A helical minibinder against a DUF2939 domain-containing protein

The site on this target, a DUF2939 domain-containing protein from Rhodobacterales, posed a problem of mixed chemistry. Aromatic and aliphatic side chains lay among aspartates and glutamates, on a surface assembled from helices, strands and loops. A binder had to cover greasy groups, which are favorable to bury, right beside carboxylates, which are costly to take out of water.

Target sequence: MSIFRTAVLALLVLGHGGAALAGDFDDQMKAFYQASIQPWARSPQILDAVAAQNLRTADLTQDDIDRLDKQWVSEIGTGSAPLIDSVTRSPVSDMLRAQLMAMKGAVTEIIVMDARGLNVATSSVPSDYWQGDEAKYQETYGVGPEAMNFGEVEFDDSFLKYQGQISFTLVDPETGTSIGAMTVAVDAEEFL

Starting binder, 63 residues: MVTKKDLKDFRKIMKVFLLFVISFKKHHPGDKETLNILLKIRKEMSELSDYMLEKVEENEAAQ

Structure prediction before any mutation:
């Protein structure tokens, strides 16, 4: 009985198209965003930090960005990490970590990006400083003020969890213009 | 002897199964009996994954 039920269920999984399963997962991610992320993600503290960094990063060349990105990577795991610290030790990054704790592990990582795709505030240390070549930025800030992107479920080797990513554009509430983006990694087991 | 590739491939299978369980719960919210069986299977798959990771790490430490 048990082995037969296991075999039948495995065949049912193989018989379903991956697109249908992905669509059901995206629906759960959309519901989670509305209930658990949207209420805090556009707080003035976050938006002000993004706007302030935009002033500092507006004139960076791509060569400048590439150099800073290499610096970030070189700082990971070292005792001296001034670029990483400037992002991760900020009051906004403290707020992001407090939000993770309040959600009791349902969200595992938060990255706030400026208009150039550079990290403004993060709950942990991402592998890169520049996110501008990734969907989390290109499919949100790169598209427009109402854009969202739902990433595929992937296993994360750092958290040892299956995660989905919810990414969305951050906007200036007075002008409605895009100023940055946010990505949030959600533990897929939250939807079991 | 379990390899890193074996573990990576098994994790892809676990991903598809996880997505199926999520979808099953959405479409059949009243079938608690089947859902409980699916969750038990997922727990066993997770335990196997942990065992495979342990063996991969032991093999690397023996190098």
């Amino acid at each position: 009985m048990s082995i037969f039920r296991t075999a039948v269920l495995a065949l049912l999984v193989l018989g379903h198209g991956g697109a249908a399963l992905a669509g059901d997962f995206d629906d759960q991610m959309k519901a989670f965003y509305q209930a658990s992320i949207q209420p805090w993600a556009r707080s003035p503290q976050i938006l002000d930090a993004v706007a302030a960094q935009n002033l500092r990063t507006a004139d960076l060349t791509q060569d400048d960005i590439d150099r800073l990105d290499k610096q970030w990577v070189s700082e990971i795991g070292t005792g001296s990490a001034p670029l990483i610290d400037s992002v991760t030790r900020s009051p906004v990054s403290d707020m992001l970590r407090a939000q993770l704790m309040a959600m009791k592990g349902a969200v595992t990582e938060i990255i706030v990006m400026d208009a150039r795709g550079l990290n403004v505030a993060t709950s942990s240390v991402p592998s890169d400083y520049w996110q501008g070549d990734e969907a989390k930025y290109q499919e949100t800030y790169g598209v427009g003020p109402e854009a969202m992107n739902f990433g595929e479920v992937e296993f994360d080797d750092s958290f040892l969890k299956y995660q989905g990513q919810i990414s969305f554009t951050l906007v200036d509430p007075e002008t409605g213009t895009s100023i940055g983006a946010m990505t949030v990694a959600v533990d897929a087991e939250e939807f079991l | 002897m379990v390899t890193k590739k074996d573990l990576k491939d098994f994790r892809k299978i676990m991903k598809v199964f996880l997505l199926f369980v999520i979808s099953f719960k959405k479409h059949h919210p009243g079938d608690k009996e089947t859902l409980n069986i699916l969750l038990k299977i997922r727990k066993e798959m997770s335990e196997l994954s942990d065992y495979m990771l342990e063996k991969v790490e032991e093999n690397e430490a023996a190098q």

The structures and binding effects described here, however plausible, were computed rather than measured.

In the starting model, the binder's first helix made most of the contacts. Its R11, M14 and K15 lay against the target's V153, F155, D157 and Y162. In the middle of that helix, L18, L19, V21 and I22 covered a hydrophobic surface that included the target's L21, F25, F191 and L192, while the binder's S23, K26 and H27 gathered around target D24. The second helix contributed R42, which paired with target E189. A script chose the changes, and each variant was built on and compared with the best design so far, the incumbent.

1. S23P/L39F, compared with the starting design, was predicted to reduce affinity sharply. Binder S23 had hydrogen-bonded to target D24, whereas L39, on the second helix, had only grazed target L192. The variant could not be placed reliably, so there were no new contacts to read. Proline lacks both the serine hydroxyl and the backbone NH that a helix uses, which made it the likelier culprit, although the two changes were not separated. Both were dropped.

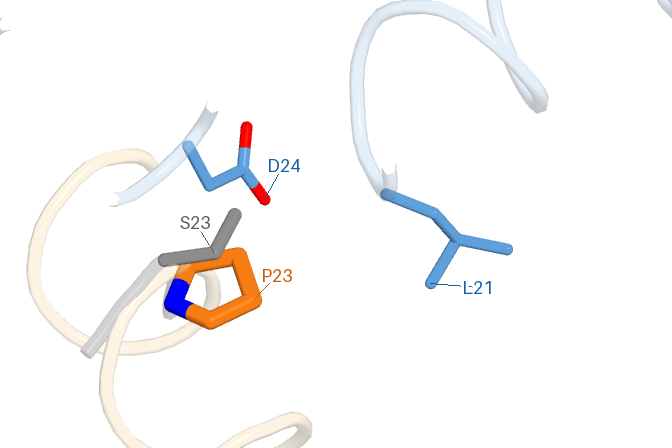
S23P near target L21 and D24, with the old side chain in gray, the new one in orange and the target's residues in blue. These views use one predicted model apiece and draw its polar contacts as dashes; some don't hold up in repeat predictions, and the text doesn't count them.

2. The R11I/I22Y variant was modelled as engaging the target far less strongly than the incumbent did, and was discarded. On the first helix, R11 had rested on target F155 and formed a salt bridge with D157, while binder I22 had nestled against target F25 and F191. No dependable arrangement emerged for the variant. Losing the ion pair, forcing a large phenol against the two target rings, or both could have been responsible.

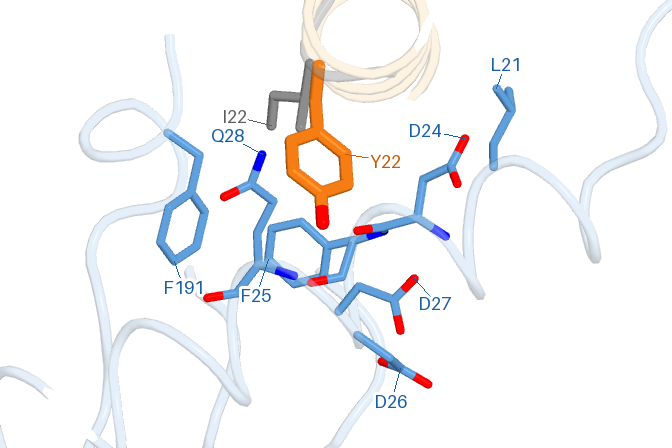
I22Y and the surrounding target residues, including D24, F25, Q28 and F191.

3. According to the model, L38F likely had little effect on binding. Neither leucine nor phenylalanine made a lasting contact with the target from this second-helix position, so the added aromatic surface apparently had nothing to cover. The incumbent kept its leucine.

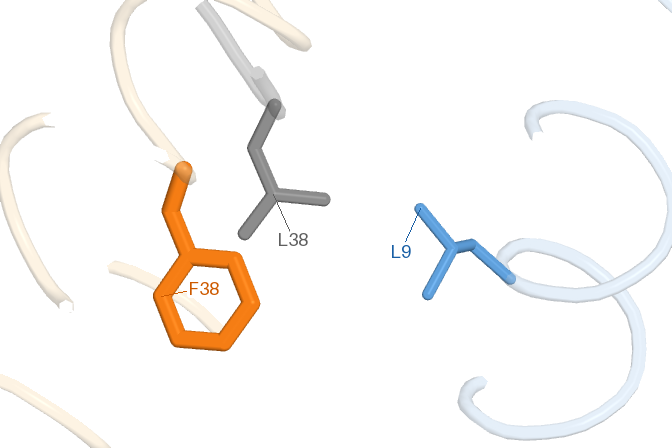
L38F, shown with target L9.

4. F20Y: essentially no change in predicted binding. The phenylalanine, on the first helix, had leaned on target V13, and the tyrosine kept that contact while also reaching target H16. The position seemed to have room for a hydroxyl, but the extra contact brought no evident benefit, and the starting design remained the incumbent.

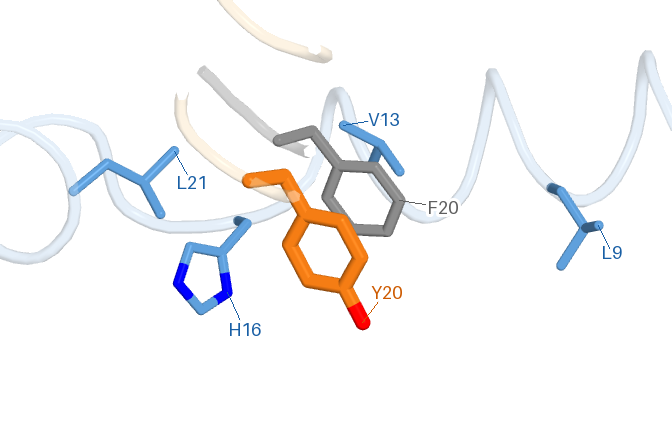
F20Y with target L9, V13, H16 and L21.

5. K15W, compared with the incumbent, was predicted to reduce affinity. The first-helix lysine had lain against target V153 and Y162 and donated a hydrogen bond to the V153 backbone. With tryptophan there, the binder's placement became uncertain. A rigid indole probably could not follow the path of a slender, flexible chain, even beside hydrophobic neighbors. The lysine stayed.

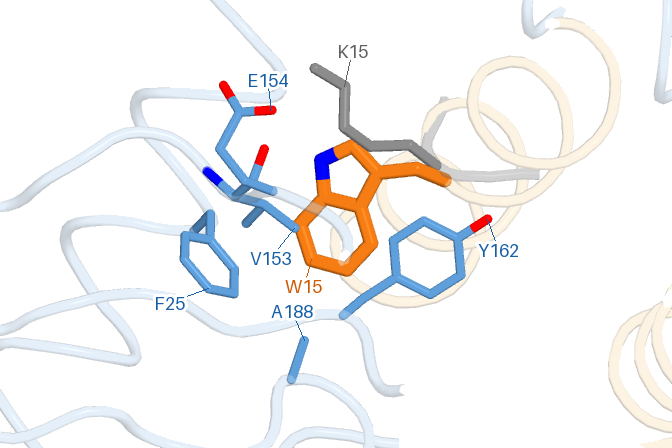
K15W among target residues including V153, E154 and Y162.

6. The I37E/E57R variant engaged the target more strongly in the model than the incumbent did. Neither second-helix position had been in steady contact before. Now E37 formed a salt bridge with target R5, R57 still had no regular partner, and elsewhere binder F20 picked up target H16. Trading an unengaged hydrophobic side chain for an ion pair was the most obvious explanation, but neither change was tried alone, so the credit belonged to the pair. Both were carried forward in the new incumbent.

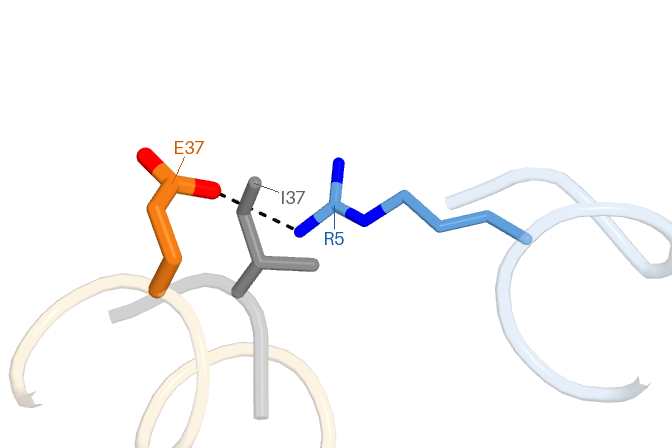
I37E, shown with target R5.

7. From what the model showed, K26M likely enhanced binding. The lysine, late in the first helix, had formed salt bridges with target D24 and D27. Methionine gave up both, stayed against D24 and added packing with target Q28. Exposed ion pairs often return little once the cost of shedding water is paid, and a neutral chain of similar reach may simply have fitted this patch better. M26 became part of the incumbent.

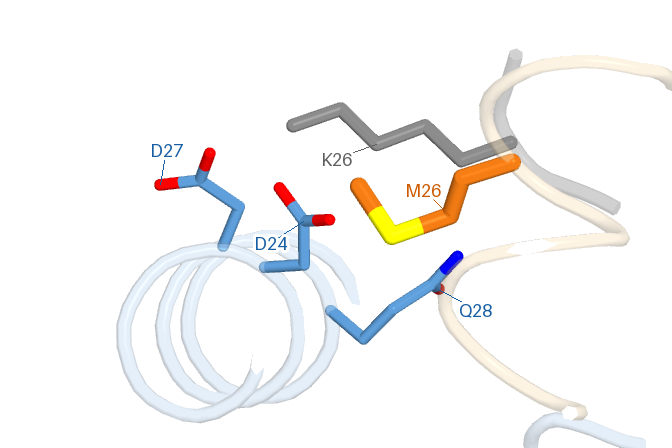
K26M beside target D24, D27 and Q28.

8. I22M: a far worse binder, by prediction. In the incumbent, this first-helix isoleucine had touched target F25, F191 and L192. Methionine kept the two phenylalanines, lost L192 and spread toward the polar D24 and Q28 of the target. Binder K15 also regained its hydrogen bond to the target V153 backbone, and binder L18 reached target A188, so the contacts alone did not explain the loss. Perhaps the compact, branched isoleucine filled the space more snugly and with less flexibility to surrender. It was retained.

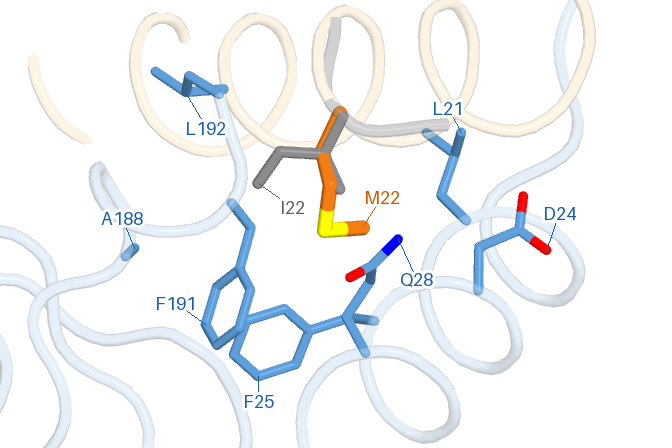
I22M among target residues including D24, F25, Q28, F191 and L192.

9. L19A was predicted to lower affinity greatly relative to the incumbent, and was not kept. From the middle of the first helix, the leucine had spanned target L21, F25 and V153, linking a helix of the target to one of its loops. The variant found no convincing binding mode. A methyl group could hardly cover the same distance, and presumably left a gap in the hydrophobic center of the interface.

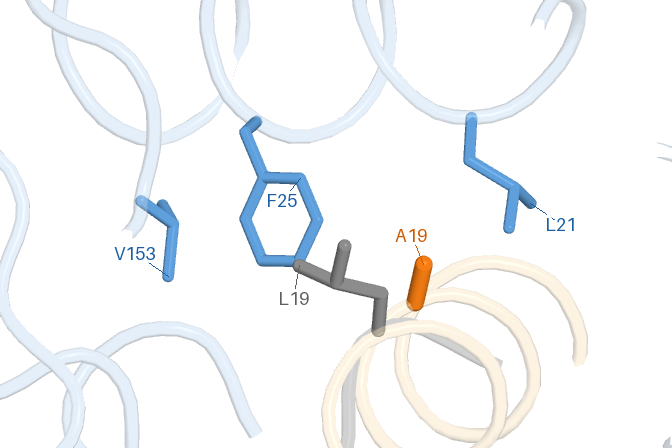
L19A with target L21, F25 and V153.

10. The R42W variant was computed to engage the target more strongly than the incumbent did. The second-helix arginine had lain against target E189 and L192, with a salt bridge to the glutamate. Tryptophan kept both neighbors, replaced the salt bridge with a hydrogen bond and extended to target Y162. The indole probably suited this mixed patch because it offered a broad nonpolar face together with an NH donor. The gain came even though binder F20 lost touch with target H16, and binder I41 with target R5. This variant became the incumbent.

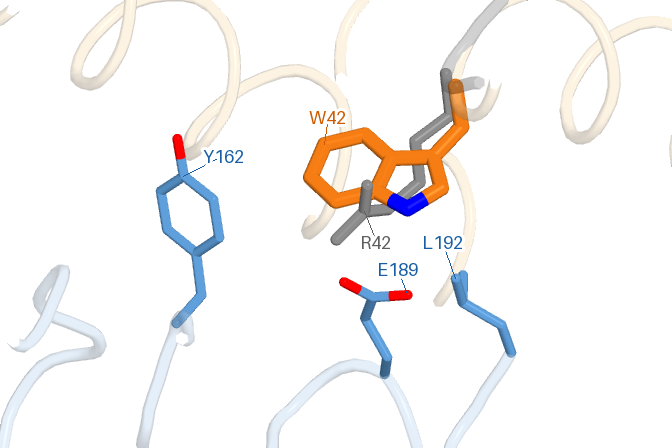
R42W beside target Y162, E189 and L192.

11. By the model's account, E54K likely left binding about where it was. This second-helix position had no persistent partner on the target with either charge. Making the binder more positive away from the interface apparently did little, despite the acidic site, and the change was not adopted.

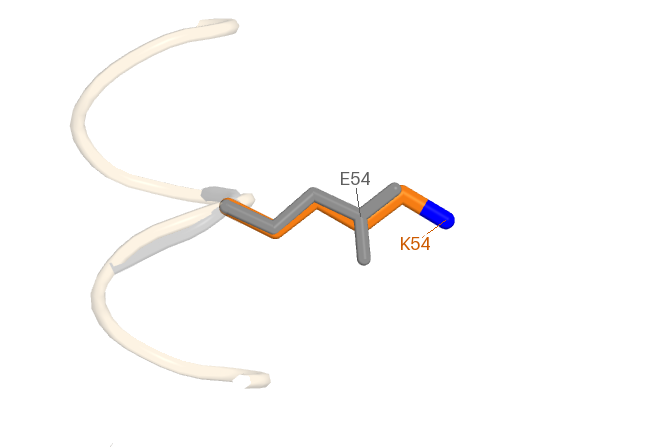
E54K, with no target residue close enough to be drawn.

12. R57Q/N59A: no appreciable change in computed binding. Neither second-helix position held onto the target before or after, and new contacts elsewhere, binder F20 with target H16 and binder I41 with target L9, made no evident difference. That R57 could be replaced supported the inference that E37 had been the useful half of variant 6. The incumbent stood, with R57 and N59.

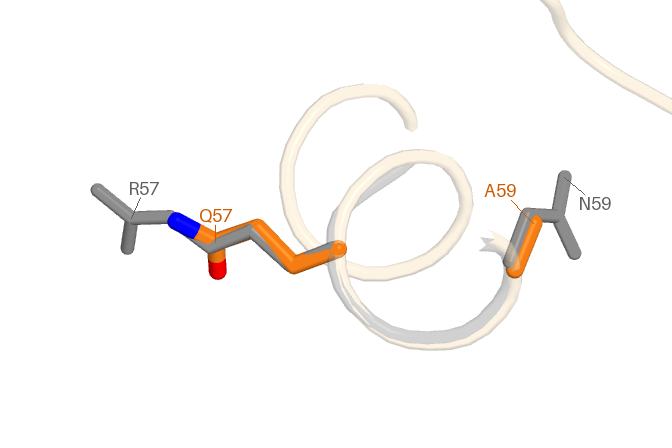
R57Q/N59A, with no target residue near enough to show.

13. S23K, compared with the incumbent, was predicted to reduce affinity severely. The first-helix serine had sat against target D24 and hydrogen-bonded to it. Lysine made a salt bridge to D24 and touched target L21, and binder K15 gained a salt bridge with target E154, but binder H27 no longer packed against D24. These contacts did not readily account for so large a loss. One possibility was that the helix needed a small side chain here to seat closely. Serine was kept.

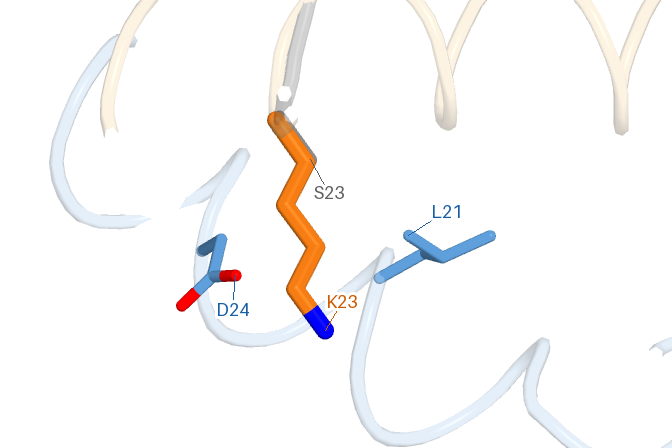
S23K next to target L21 and D24.

14. The R11A/V16F variant engaged the target less strongly in the prediction than the incumbent did. Both changes lay on the first helix. Alanine preserved the backbone hydrogen bond to target Y162, but lost the arginine's packing against target F155 and Y162 and its salt bridge to D157. Binder V16 had only brushed target L21, whereas F16 lay against both V13 and L21 of the target. The lost arginine contacts plausibly outweighed that new packing, though the phenylalanine might have carried its own cost. Neither change was kept.

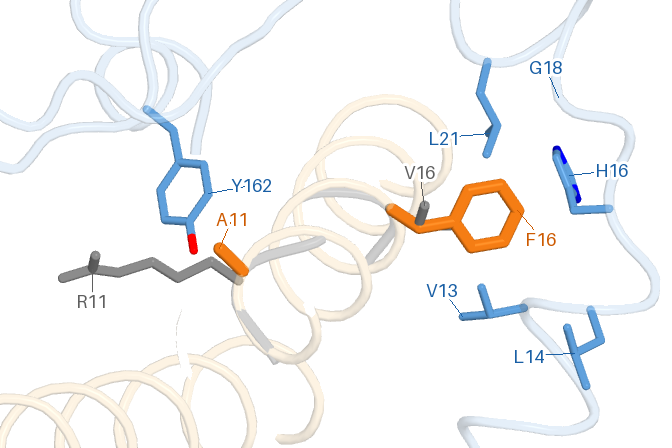
R11A/V16F with target residues including V13, L21 and Y162.

15. Going by the model, R11T/K15G likely diminished binding a great deal. Threonine retained the packing with target F155 and Y162 and the backbone hydrogen bond, but not the salt bridge to target D157. Glycine all but abandoned target V153 and Y162, which the lysine had covered. Both new residues also favor a helix less than those they replaced, so lost contacts and a less stable first helix could each have contributed. The incumbent was unchanged.

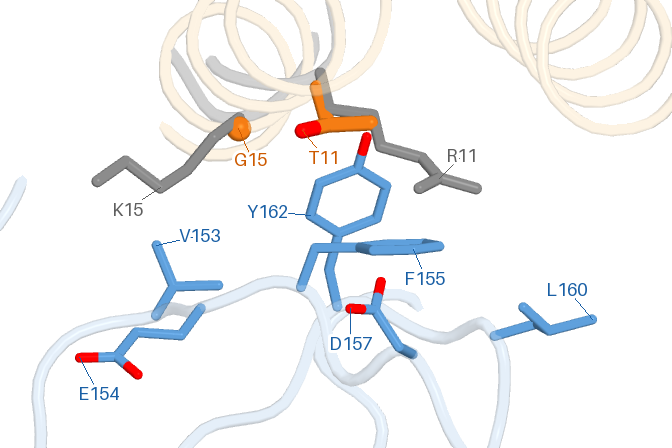
R11T/K15G with target residues including V153, F155, D157 and Y162.

16. I13V: no real change in expected binding. Although it sat on the first helix, this position made no sustained contact with the target as either residue. Trimming it by one carbon seemed to leave the interface alone, and the isoleucine stayed.

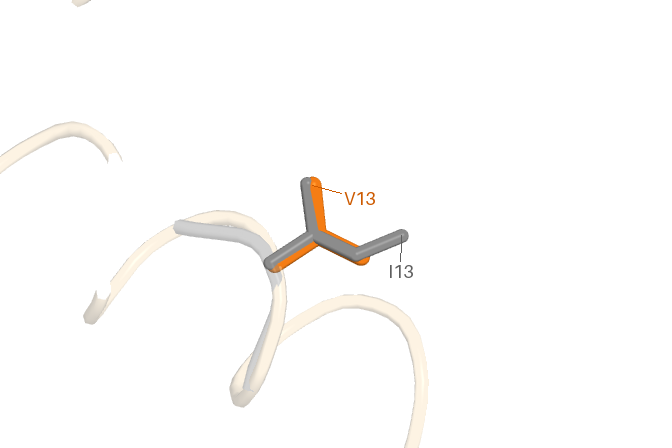
I13V, with no target residue within drawing distance.

17. K5Q was predicted to preserve roughly the incumbent's affinity. Near the start of the first helix, neither lysine nor glutamine engaged the target consistently, so removing the charge presumably broke nothing that binding relied on. The change was not carried forward.

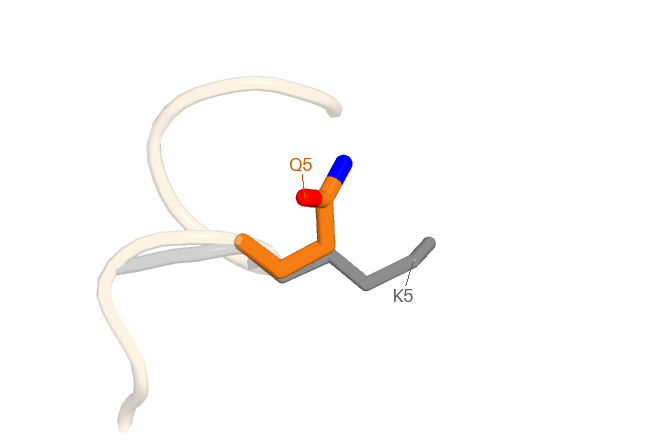
K5Q, with no target residue near enough to be drawn.

The best design overall was variant 10, which carried K26M/I37E/R42W/E57R. It was predicted to bind far better than the starting design, and its interface was modelled with confidence.

Final binder: MVTKKDLKDFRKIMKVFLLFVISFKMHHPGDKETLNELLKIWKEMSELSDYMLEKVRENEAAQ

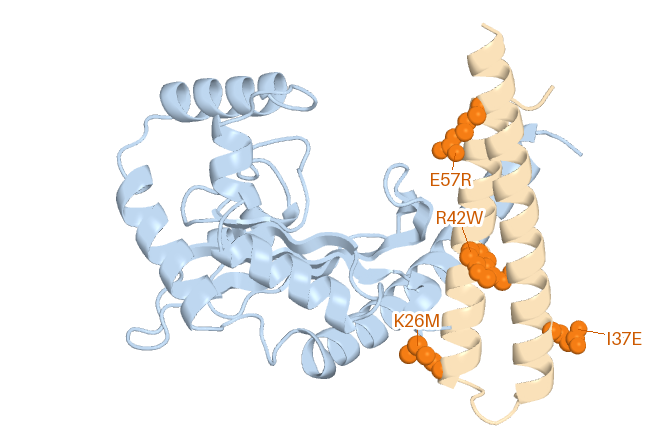
The whole final complex, with the target in pale blue, the binder in pale orange and the side chains of K26M/I37E/R42W/E57R as orange spheres.

For this target, the predictions favored a helix with a closely fitted aliphatic center: binder L19 against target L21, F25 and V153, and binder I22 against target F25 and F191. The binder's M14, L18, V21 and K25 extended that surface over target Y162 and L192, though they were never varied. On one flank, the predictions favored long, basic side chains on the binder, with K15 lying along target V153 and Y162 and R11 reaching target D157, although R11 was only ever changed alongside another residue. On the other flank, they favored a small hydrogen-bonding serine at binder position 23, facing target D24, and a neutral methionine at position 26. From the second helix, they favored tryptophan at 42, meeting target Y162, E189 and L192, and probably glutamate at 37, opposite target R5.

They argued against shrinking binder L19, exchanging I22 for methionine, putting a bulky ring at 15, or placing lysine, and probably proline, at 23. Changes at positions that stayed clear of the target offered little. Nor did they reward simply matching the site's acids with positive charges: two of the predicted gains came from giving up salt bridges for broader packing, and one of the large losses came with salt bridges added.